Scientist: The target is 7,8-dihydroneopterin aldolase from an Actinomycetes bacterium: MSDQIIINSFRVMASVGVLDEERTRLQPLVIDATVDVDGEKSGASDNLEDTLNYAALVEAIDAIVQERHHDLLEALADEIARASLNLDARVSRAEVVVTKVRPPIGFDVDSVAVRRSLSR

The starting nanobody, numbered sequentially along its chain, is: QVKLEESGGGSVQAGGSLRLSCAASGHGFDPRVMGWFRQVPGKEREGVARILTKYGVSWYADSVRDRFTISQDNAKNTVYLQMNSLKLEDTAIYYCTLLSKDIVDPYGYEQVWGQGTQVTVSS

Modelled complex:
């Protein structure tokens, strides 16, 4: 039995991208994360220790964003997905979407995103 | 101002073990994450192991997962990296890091780096 813990639209300011303007200023990202977790124990026990700590997941995502510049959204998404898998042995799958909400391209595009999915 | 004191590096044969430690001292810091990055000459630093100090939750680079274990002693503001089954490719300078929340800017972070400790794995 697998439950999903979903982090919806975590808004951060990040140093990401290869353009000069992206290296000198932070830009807004939206991060969505979904992790598949074995929910059998927590559903039966109603015990916080028996489920994934979603606050810890958000804190890990924020730390990954803040600790260095990432050239590619793919690299950032990959690092977040790997961390999400590794936070708790009960996590079997992590899917991460990282969205540039103001992509610095010369076209009228609402956003650009990368999706990364990893399983154990 | 926060200061990181590293120890435990050195040389070891492949398959051996080392234990790194890193103690944080100072005033006015709010540590969120401690851990290690490593650097091979000519390459960028890569994250090795990190721990969320508040939750005791950790994550690792894939290349060291199942071989390295990060742990903490919160009473001493100290983290340890147990490095088992060492491989030649683990040879690098290992930097202890601390990510602290800025006490003035609620959106700001300060990352502090240790001086680095050499780990050399030989065949």
């Amino acid at each position: 039995m697998s439950d999903q813990i979903i982090i919806n639209s975590f808004r951060v300011m990040a140093s990401v991208g290869v353009l000069d303007e992206e290296r000198t200023r932070l830009q807004p990202l939206v991060i969505d994360a979904t992790v598949d977790v074995d929910g059998e124990k927590s559903g039966a026990s109603d015990n916080l220790e028996d489920t994934l700590n979603y606050a810890a997941l958000v804190e890990a995502i924020d730390a990954i964003v803040q600790e260095r510049h990432h050239d590619l959204l793919e690299a950032l998404a990959d690092e977040i997905a790997r961390a999400s898998l590794n936070l708790d042995a009960r996590v079997s799958r992590a899917e991460v979407v990282v969205t540039k909400v103001r992509p610095p391209i010369g076209f009228d595009v609402d956003s650009v995103a990368v999706r990364r999915s990893l399983s154990r | 101002q926060v200061k990181l004191e590293e120890s435990g590096g050195g040389s070891v044969q492949a398959g051996g073990s080392l234990r790194l430690s890193c103690a944080a001292s100072g005033h006015g810091f709010d540590p969120r994450v401690m851990g290690w990055f490593r650097q091979v000459p000519g390459k960028e630093r890569e994250g090795v192991a990190r721990i969320l100090t508040k939750y005791g939750v950790s994550w690792y680079a894939d290349s060291v997962r199942d071989r390295f274990t990060i742990s903490q002693d919160n009473a001493k503001n100290t983290v340890y990296l147990q490095m088992n089954s060492l491989k030649l490719e683990d040879t690098a300078i290992y930097y202890c890091t601390l990510l602290s929340k800025d006490i003035v800017d609620p959106y700001g972070y300060e990352q502090v780096w240790g001086q680095g400790t050499q780990v050399t794995v030989s065949s």

Colleague: Every structure and change in binding here is computed, not measured.

Scientist: What does R50F/Q111L do, in the binder's CDR2 and CDR3?

Colleague: Predicted affinity falls sharply. In the starting design, our baseline, Arg50 forms salt bridges with the target's Glu67 and Glu79, and Gln111 rests against Glu67. The variant has no reliable pose, perhaps because hydrophobic side chains cannot compensate those acids.

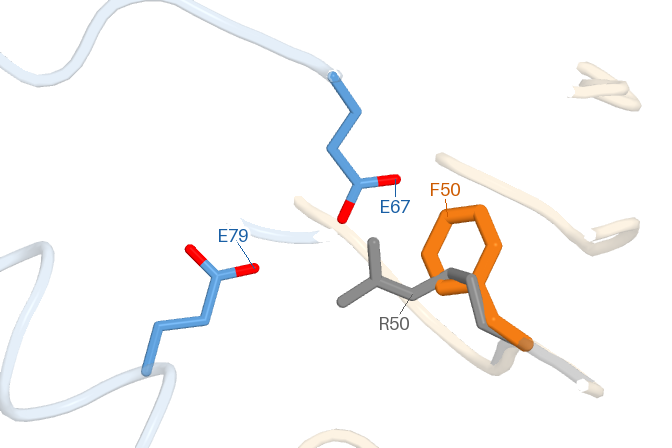
R50F overlaid on the baseline pose near Glu67 and Glu79, with the old side chain gray, the new one orange and target residues blue. These views use one predicted model apiece and draw its polar contacts as dashes; the text goes by what most predictions agree on, which may be fewer bonds.

Scientist: And V33F/Q111V, in CDR1 and CDR3?

Colleague: It underperforms in silico. Phe33 keeps valine's contact with the target's Ala63 and reaches Glu67, which Val111 also touches. But the binder's Arg32 loses its salt bridge to Glu59, so the added bulk may disturb neighbouring contacts.

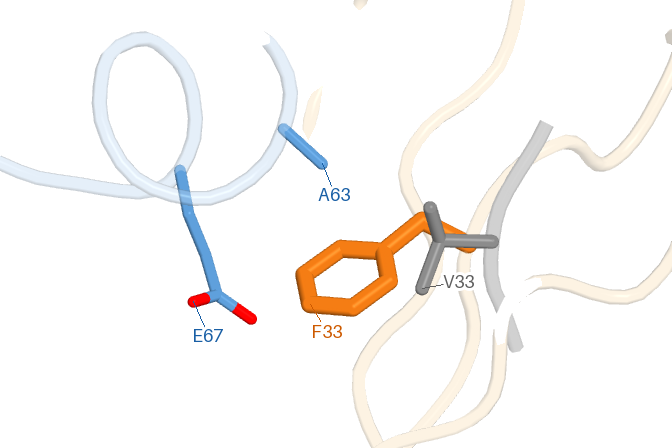
V33F beside the target's Ala63 and Glu67.

Scientist: What about R32Y/Q111R, in the same loops?

Colleague: Predicted affinity rises, and this becomes the baseline. Tyr32 trades arginine's salt bridge with the target's Glu59 for hydrogen bonds to Asp62 and the backbone of Glu59 and Ala63, while packing on Ala63. Arg111 adds a salt bridge and a backbone hydrogen bond with Glu67, and the binder's Lys54 now pairs with Glu59. Both replacements plausibly suit this acidic helix, though their contributions cannot be separated.

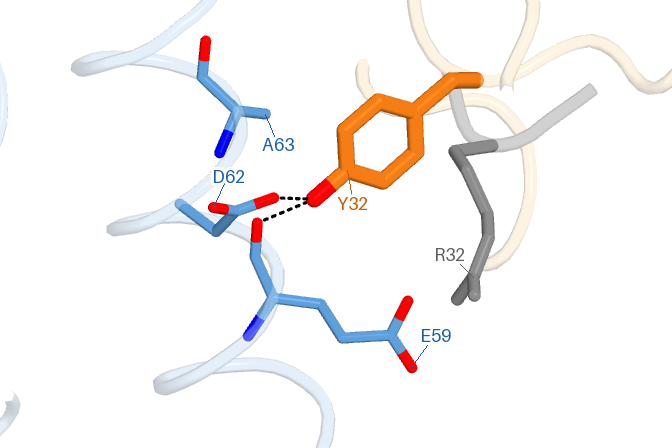
R32Y with the target's Glu59, Asp62 and Ala63.

Scientist: How does S58F/R111Q compare?

Colleague: It is far less likely to bind, by the model, and has no dependable pose. In CDR2, Ser58 makes a backbone hydrogen bond to the target's Asn86, which a bulky ring might displace. Returning to Gln111 also removes the charge facing Glu67.

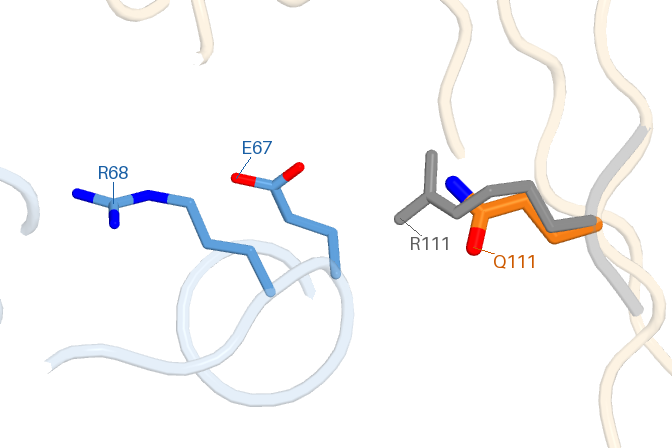
R111Q overlaid on the baseline pose near the target's Glu67 and Arg68.

Scientist: Suppose CDR2 takes L52R/Y55H.

Colleague: Predicted affinity decreases steeply. The baseline's Leu52 lies against the target's Glu59 and Ala60, while Tyr55 covers Ala55, Ala56 and Glu59, hydrogen bonding to that glutamate. No convincing pose emerges; this alanine-rich surface probably suits nonpolar packing better than arginine and a smaller, more polar ring.

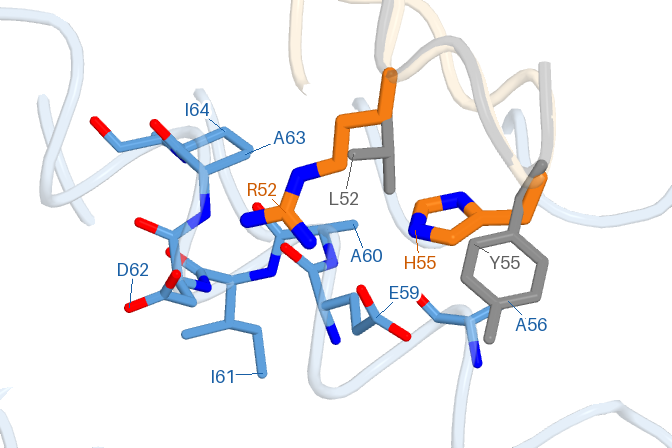
L52R/Y55H overlaid on the baseline pose near the target's Ala56, Glu59 and Ala60.

Scientist: And smaller residues there, L52S/Y55A?

Colleague: That underperforms badly in silico, also without a settled pose. Serine and alanine presumably leave the same patch uncovered, and alanine cannot replace tyrosine's hydrogen bond to the target's Glu59.

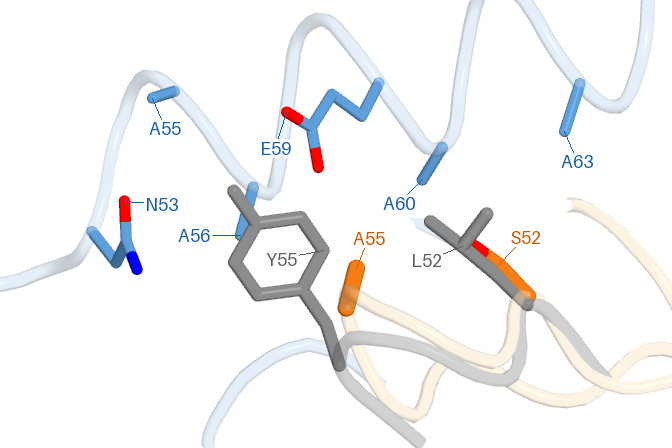
L52S/Y55A by the target's Ala55, Ala56, Glu59 and Ala60.

Scientist: What comes of V57Y/K101Y, in CDR2 and CDR3?

Colleague: Predicted affinity falls a long way. Val57 sits against the target's Ala83 and Leu87; tyrosine keeps Leu87 but shifts toward the target's Leu52 and Ala56. Position 101 only grazes Glu59 either way. The binder's Lys54 and Tyr55 lose their polar bonds to Glu59, suggesting that the larger ring unsettles CDR2.

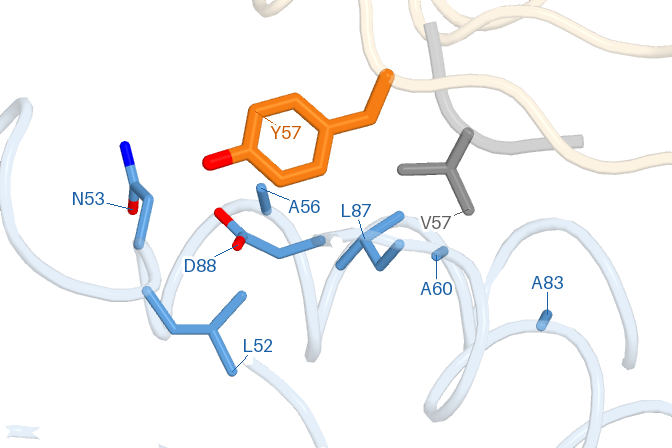
V57Y among the target's Leu52, Ala56, Ala83 and Leu87.

Scientist: How about lysines, R50K/R111K?

Colleague: The design is less likely to bind, by the model. Lys111 reproduces arginine's bonds to the target's Glu67, but Lys50 pairs only with Glu67, giving up Glu79. Although it no longer sits close to the target's positive Arg68, arginine's broader charged group may serve this site better.

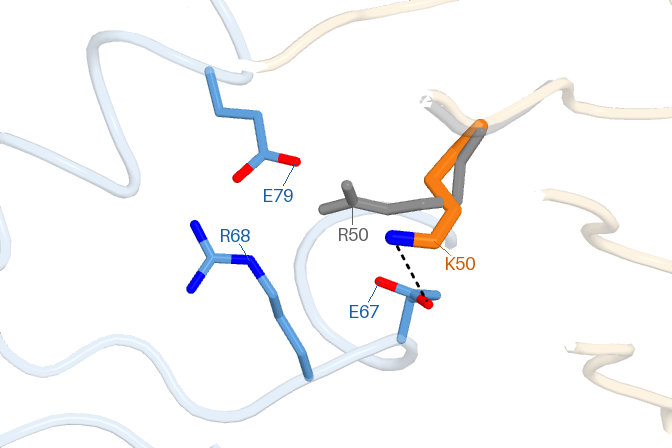
R50K near the target's Glu67, Arg68 and Glu79.

Scientist: What happens with D30R/V33A, both in CDR1?

Colleague: It outperforms the baseline in silico and takes its place. Position 30 has no lasting target contact before or after, and Ala33 gives up valine's packing on Ala63, merely brushing Glu67. The binder's Leu52 gains the target's Ile64 and Tyr55 gains Leu87, while Arg50 loses its Glu67 salt bridge. These contacts don't clearly explain the gain; a smaller residue may let the binder resettle, or extra positive charge may suit the acidic surface.

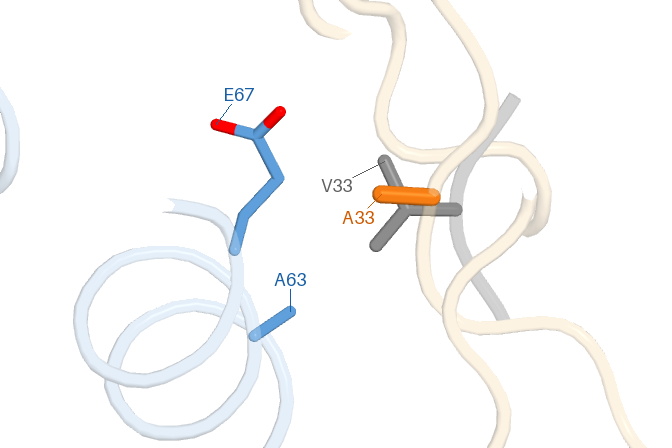
V33A beside the target's Ala63 and Glu67.

Scientist: Where does W59Q/Y109N take us?

Colleague: Predicted affinity decreases greatly, with no trustworthy pose. In the baseline, CDR2's Trp59 lies against the target's Arg68 and Glu79, and CDR3's Tyr109 packs on Asp62 and Gln66 while hydrogen bonding to Asp62. Amides can hydrogen bond, but probably cannot replace those broad aromatic faces.

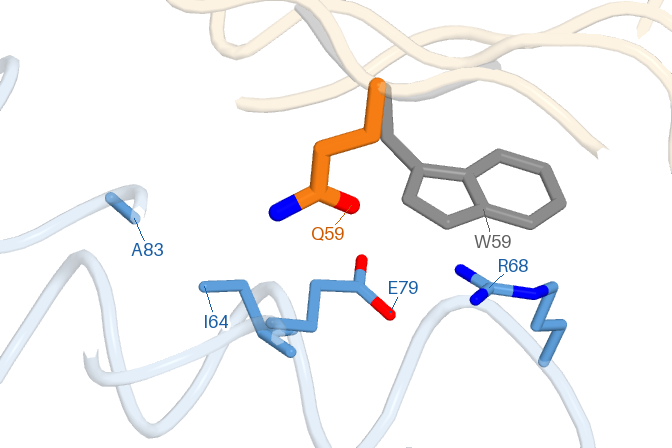
W59Q overlaid on the baseline pose near the target's Arg68 and Glu79.

Scientist: And L52R/L99I, in CDR2 and CDR3?

Colleague: By the model, it is much less likely to bind. Leu52 normally meets the target's Ala60 and Ile64, and Leu99 meets Gln66 and Glu67. The pose is unresolved, but burying arginine on a nonpolar patch is a plausible cost, and isoleucine's different branching may contribute.

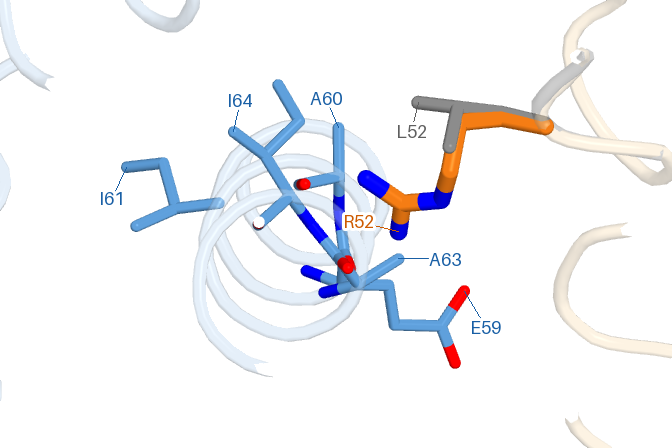
L52R overlaid on the baseline pose near the target's Ala60 and Ile64.

Scientist: What does Y32D/Y109I give?

Colleague: A large fall in predicted affinity, and no clear pose. Both tyrosines hydrogen bond to the target's Asp62 and pack against it. Isoleucine has no hydroxyl to offer, and aspartate would probably be repelled.

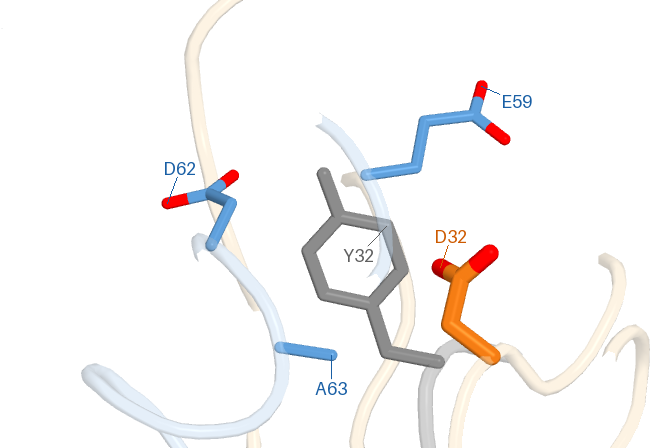
Y32D overlaid on the baseline pose near the target's Glu59, Asp62 and Ala63.

Scientist: Take R50P/Y55D, within CDR2.

Colleague: It underperforms severely in silico and cannot be placed reliably. Proline removes Arg50's salt bridge to the target's Glu79 and may distort the strand. Aspartate forfeits Tyr55's packing on Ala56 and Leu87 and would put negative charge beside Glu59.

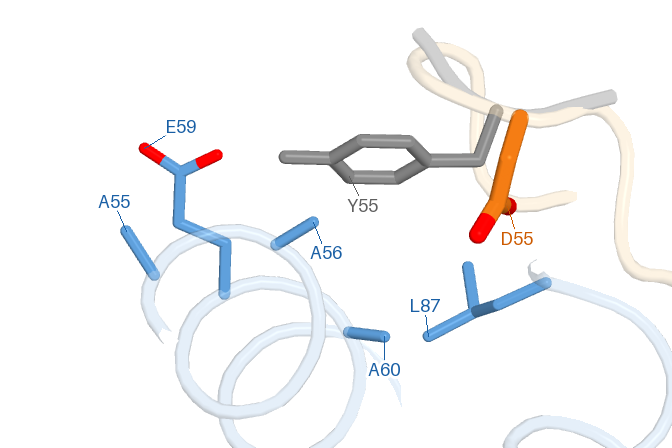
Y55D overlaid on the baseline pose near the target's Ala56, Glu59 and Leu87.

Scientist: What about V104D/R111P in CDR3?

Colleague: Predicted affinity falls heavily, leaving the pose uncertain. Val104 has no persistent target contact, but Arg111 hydrogen bonds to the backbone of the target's Gln66 and Glu67. Proline cannot donate such bonds, and either replacement could reshape the loop.

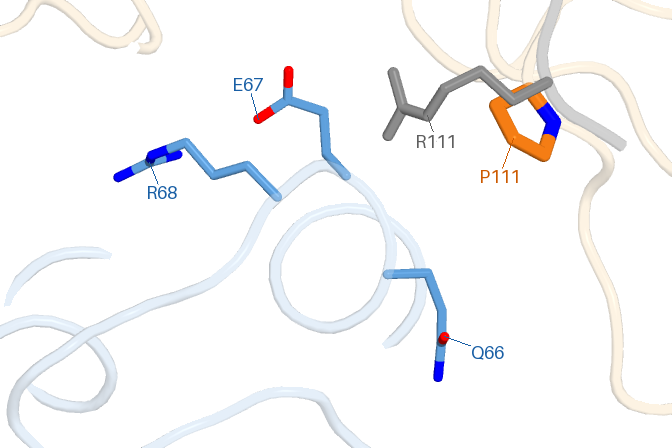
R111P overlaid on the baseline pose near the target's Gln66 and Glu67.

Scientist: How does V57D/G108R fare?

Colleague: Predicted affinity is essentially unchanged, so the baseline stays. Asp57 keeps valine's contact with the target's Ala83 and swaps packing on Asn86 for a hydrogen bond, perhaps an even trade. In CDR3, neither Gly108 nor Arg108 steadily touches the target.

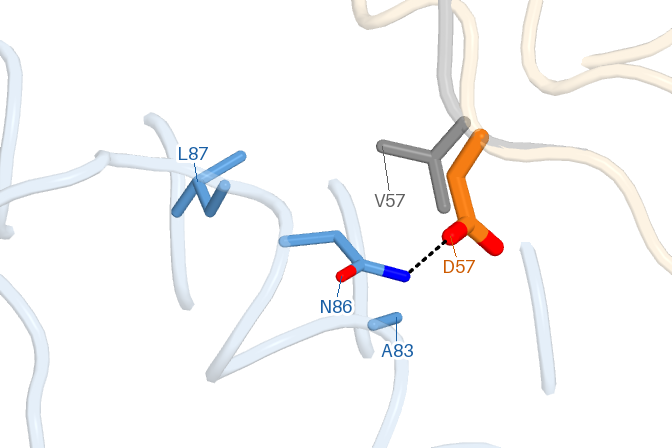
V57D with the target's Ala83, Asn86 and Leu87.

Scientist: And K54Q/R111L, in CDR2 and CDR3?

Colleague: That is far less likely to bind, by the model, with no credible pose. Glutamine cannot form Lys54's salt bridge to the target's Glu59, nor leucine Arg111's hydrogen bonds. Losing positive charge against an acidic helix probably hurts.

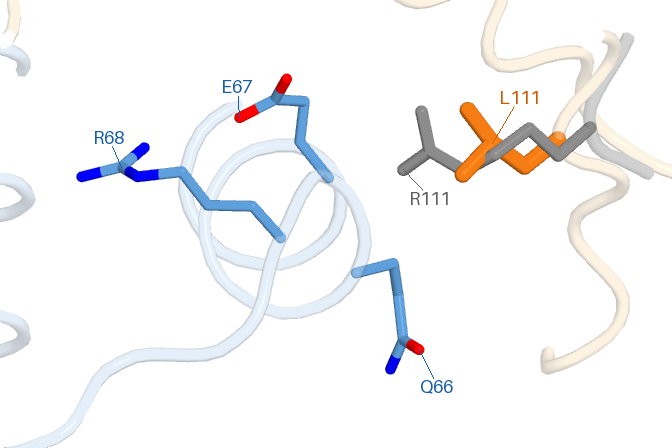
R111L overlaid on the baseline pose near the target's Gln66 and Glu67.

Scientist: What follows from K54L/L99N?

Colleague: Predicted affinity decreases markedly, again without a firm pose. Leucine removes the charge paired with the target's Glu59, and the shorter, polar Asn99 may not reproduce leucine's packing on Gln66 and Glu67.

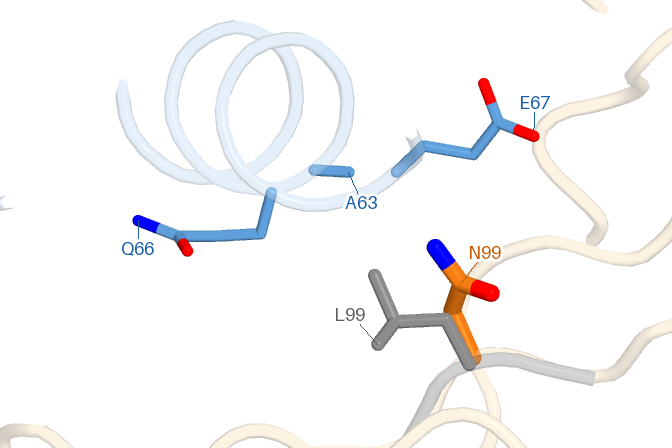
L99N overlaid on the baseline pose near the target's Gln66 and Glu67.

Scientist: And Y32Q/L99R?

Colleague: It underperforms by a wide margin in silico. Gln32 loses tyrosine's hold on the target's Asp62 and Ala63, and the binder's Tyr109 stops packing on Asp62. Arg99 swaps packing for a hydrogen bond to Gln66's backbone, and Arg111 regains its Glu67 salt bridge, but these apparently cannot compensate.

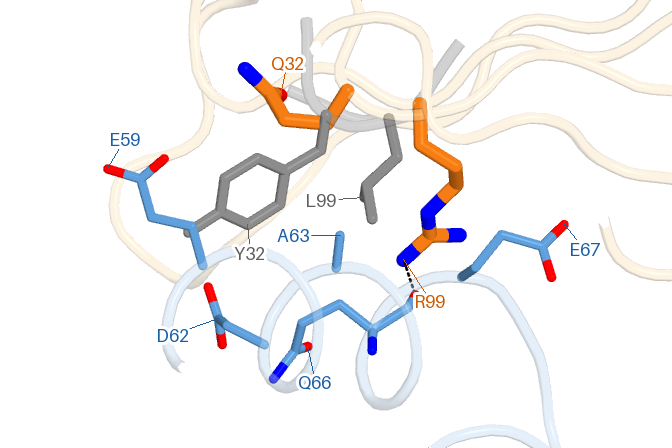
Y32Q/L99R along the target's Asp62, Ala63, Gln66 and Glu67.

Scientist: Which design comes out best overall?

Colleague: The one carrying D30R/R32Y/V33A/Q111R, which has a confidently modelled interface and is far more likely to bind than the start, by the model: QVKLEESGGGSVQAGGSLRLSCAASGHGFRPYAMGWFRQVPGKEREGVARILTKYGVSWYADSVRDRFTISQDNAKNTVYLQMNSLKLEDTAIYYCTLLSKDIVDPYGYERVWGQGTQVTVSS

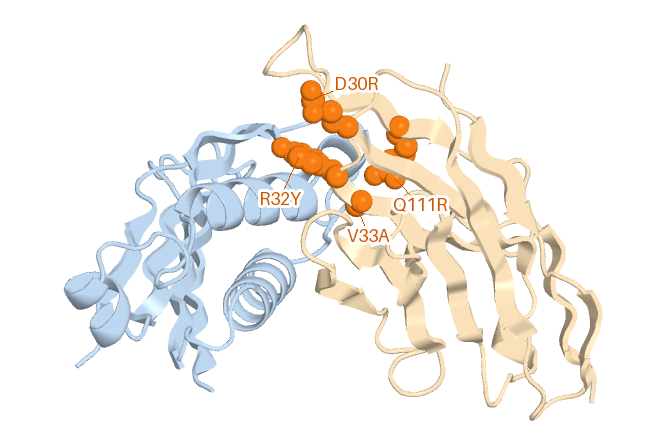
The final complex, with the target pale blue, the binder pale orange and side chains differing from the start as orange spheres.

Scientist: So what does this target want from a binder?

Colleague: The predictions favor aromatic packing and well-placed positive charge along its acidic helix. That means binder tyrosines at 32 and 109 for the target's Asp62, Lys54 and Tyr55 for Glu59, Arg50 for Glu79, and Arg111 for the backbone of Gln66 and Glu67. The binder's Leu52 covers Ala60 and Ile64, Trp59 lies against Arg68 and Glu79, and Leu99 against Gln66 and Glu67.

They also favor small side chains at 33 and 57, with aspartate tolerated at 57. They disfavor shrinking the interface aromatics, putting polar residues at 52, placing acids beside the target's Glu59 or Asp62, and substituting the arginines at 50 and 111. Since every step pairs replacements, these preferences for individual positions remain inferences.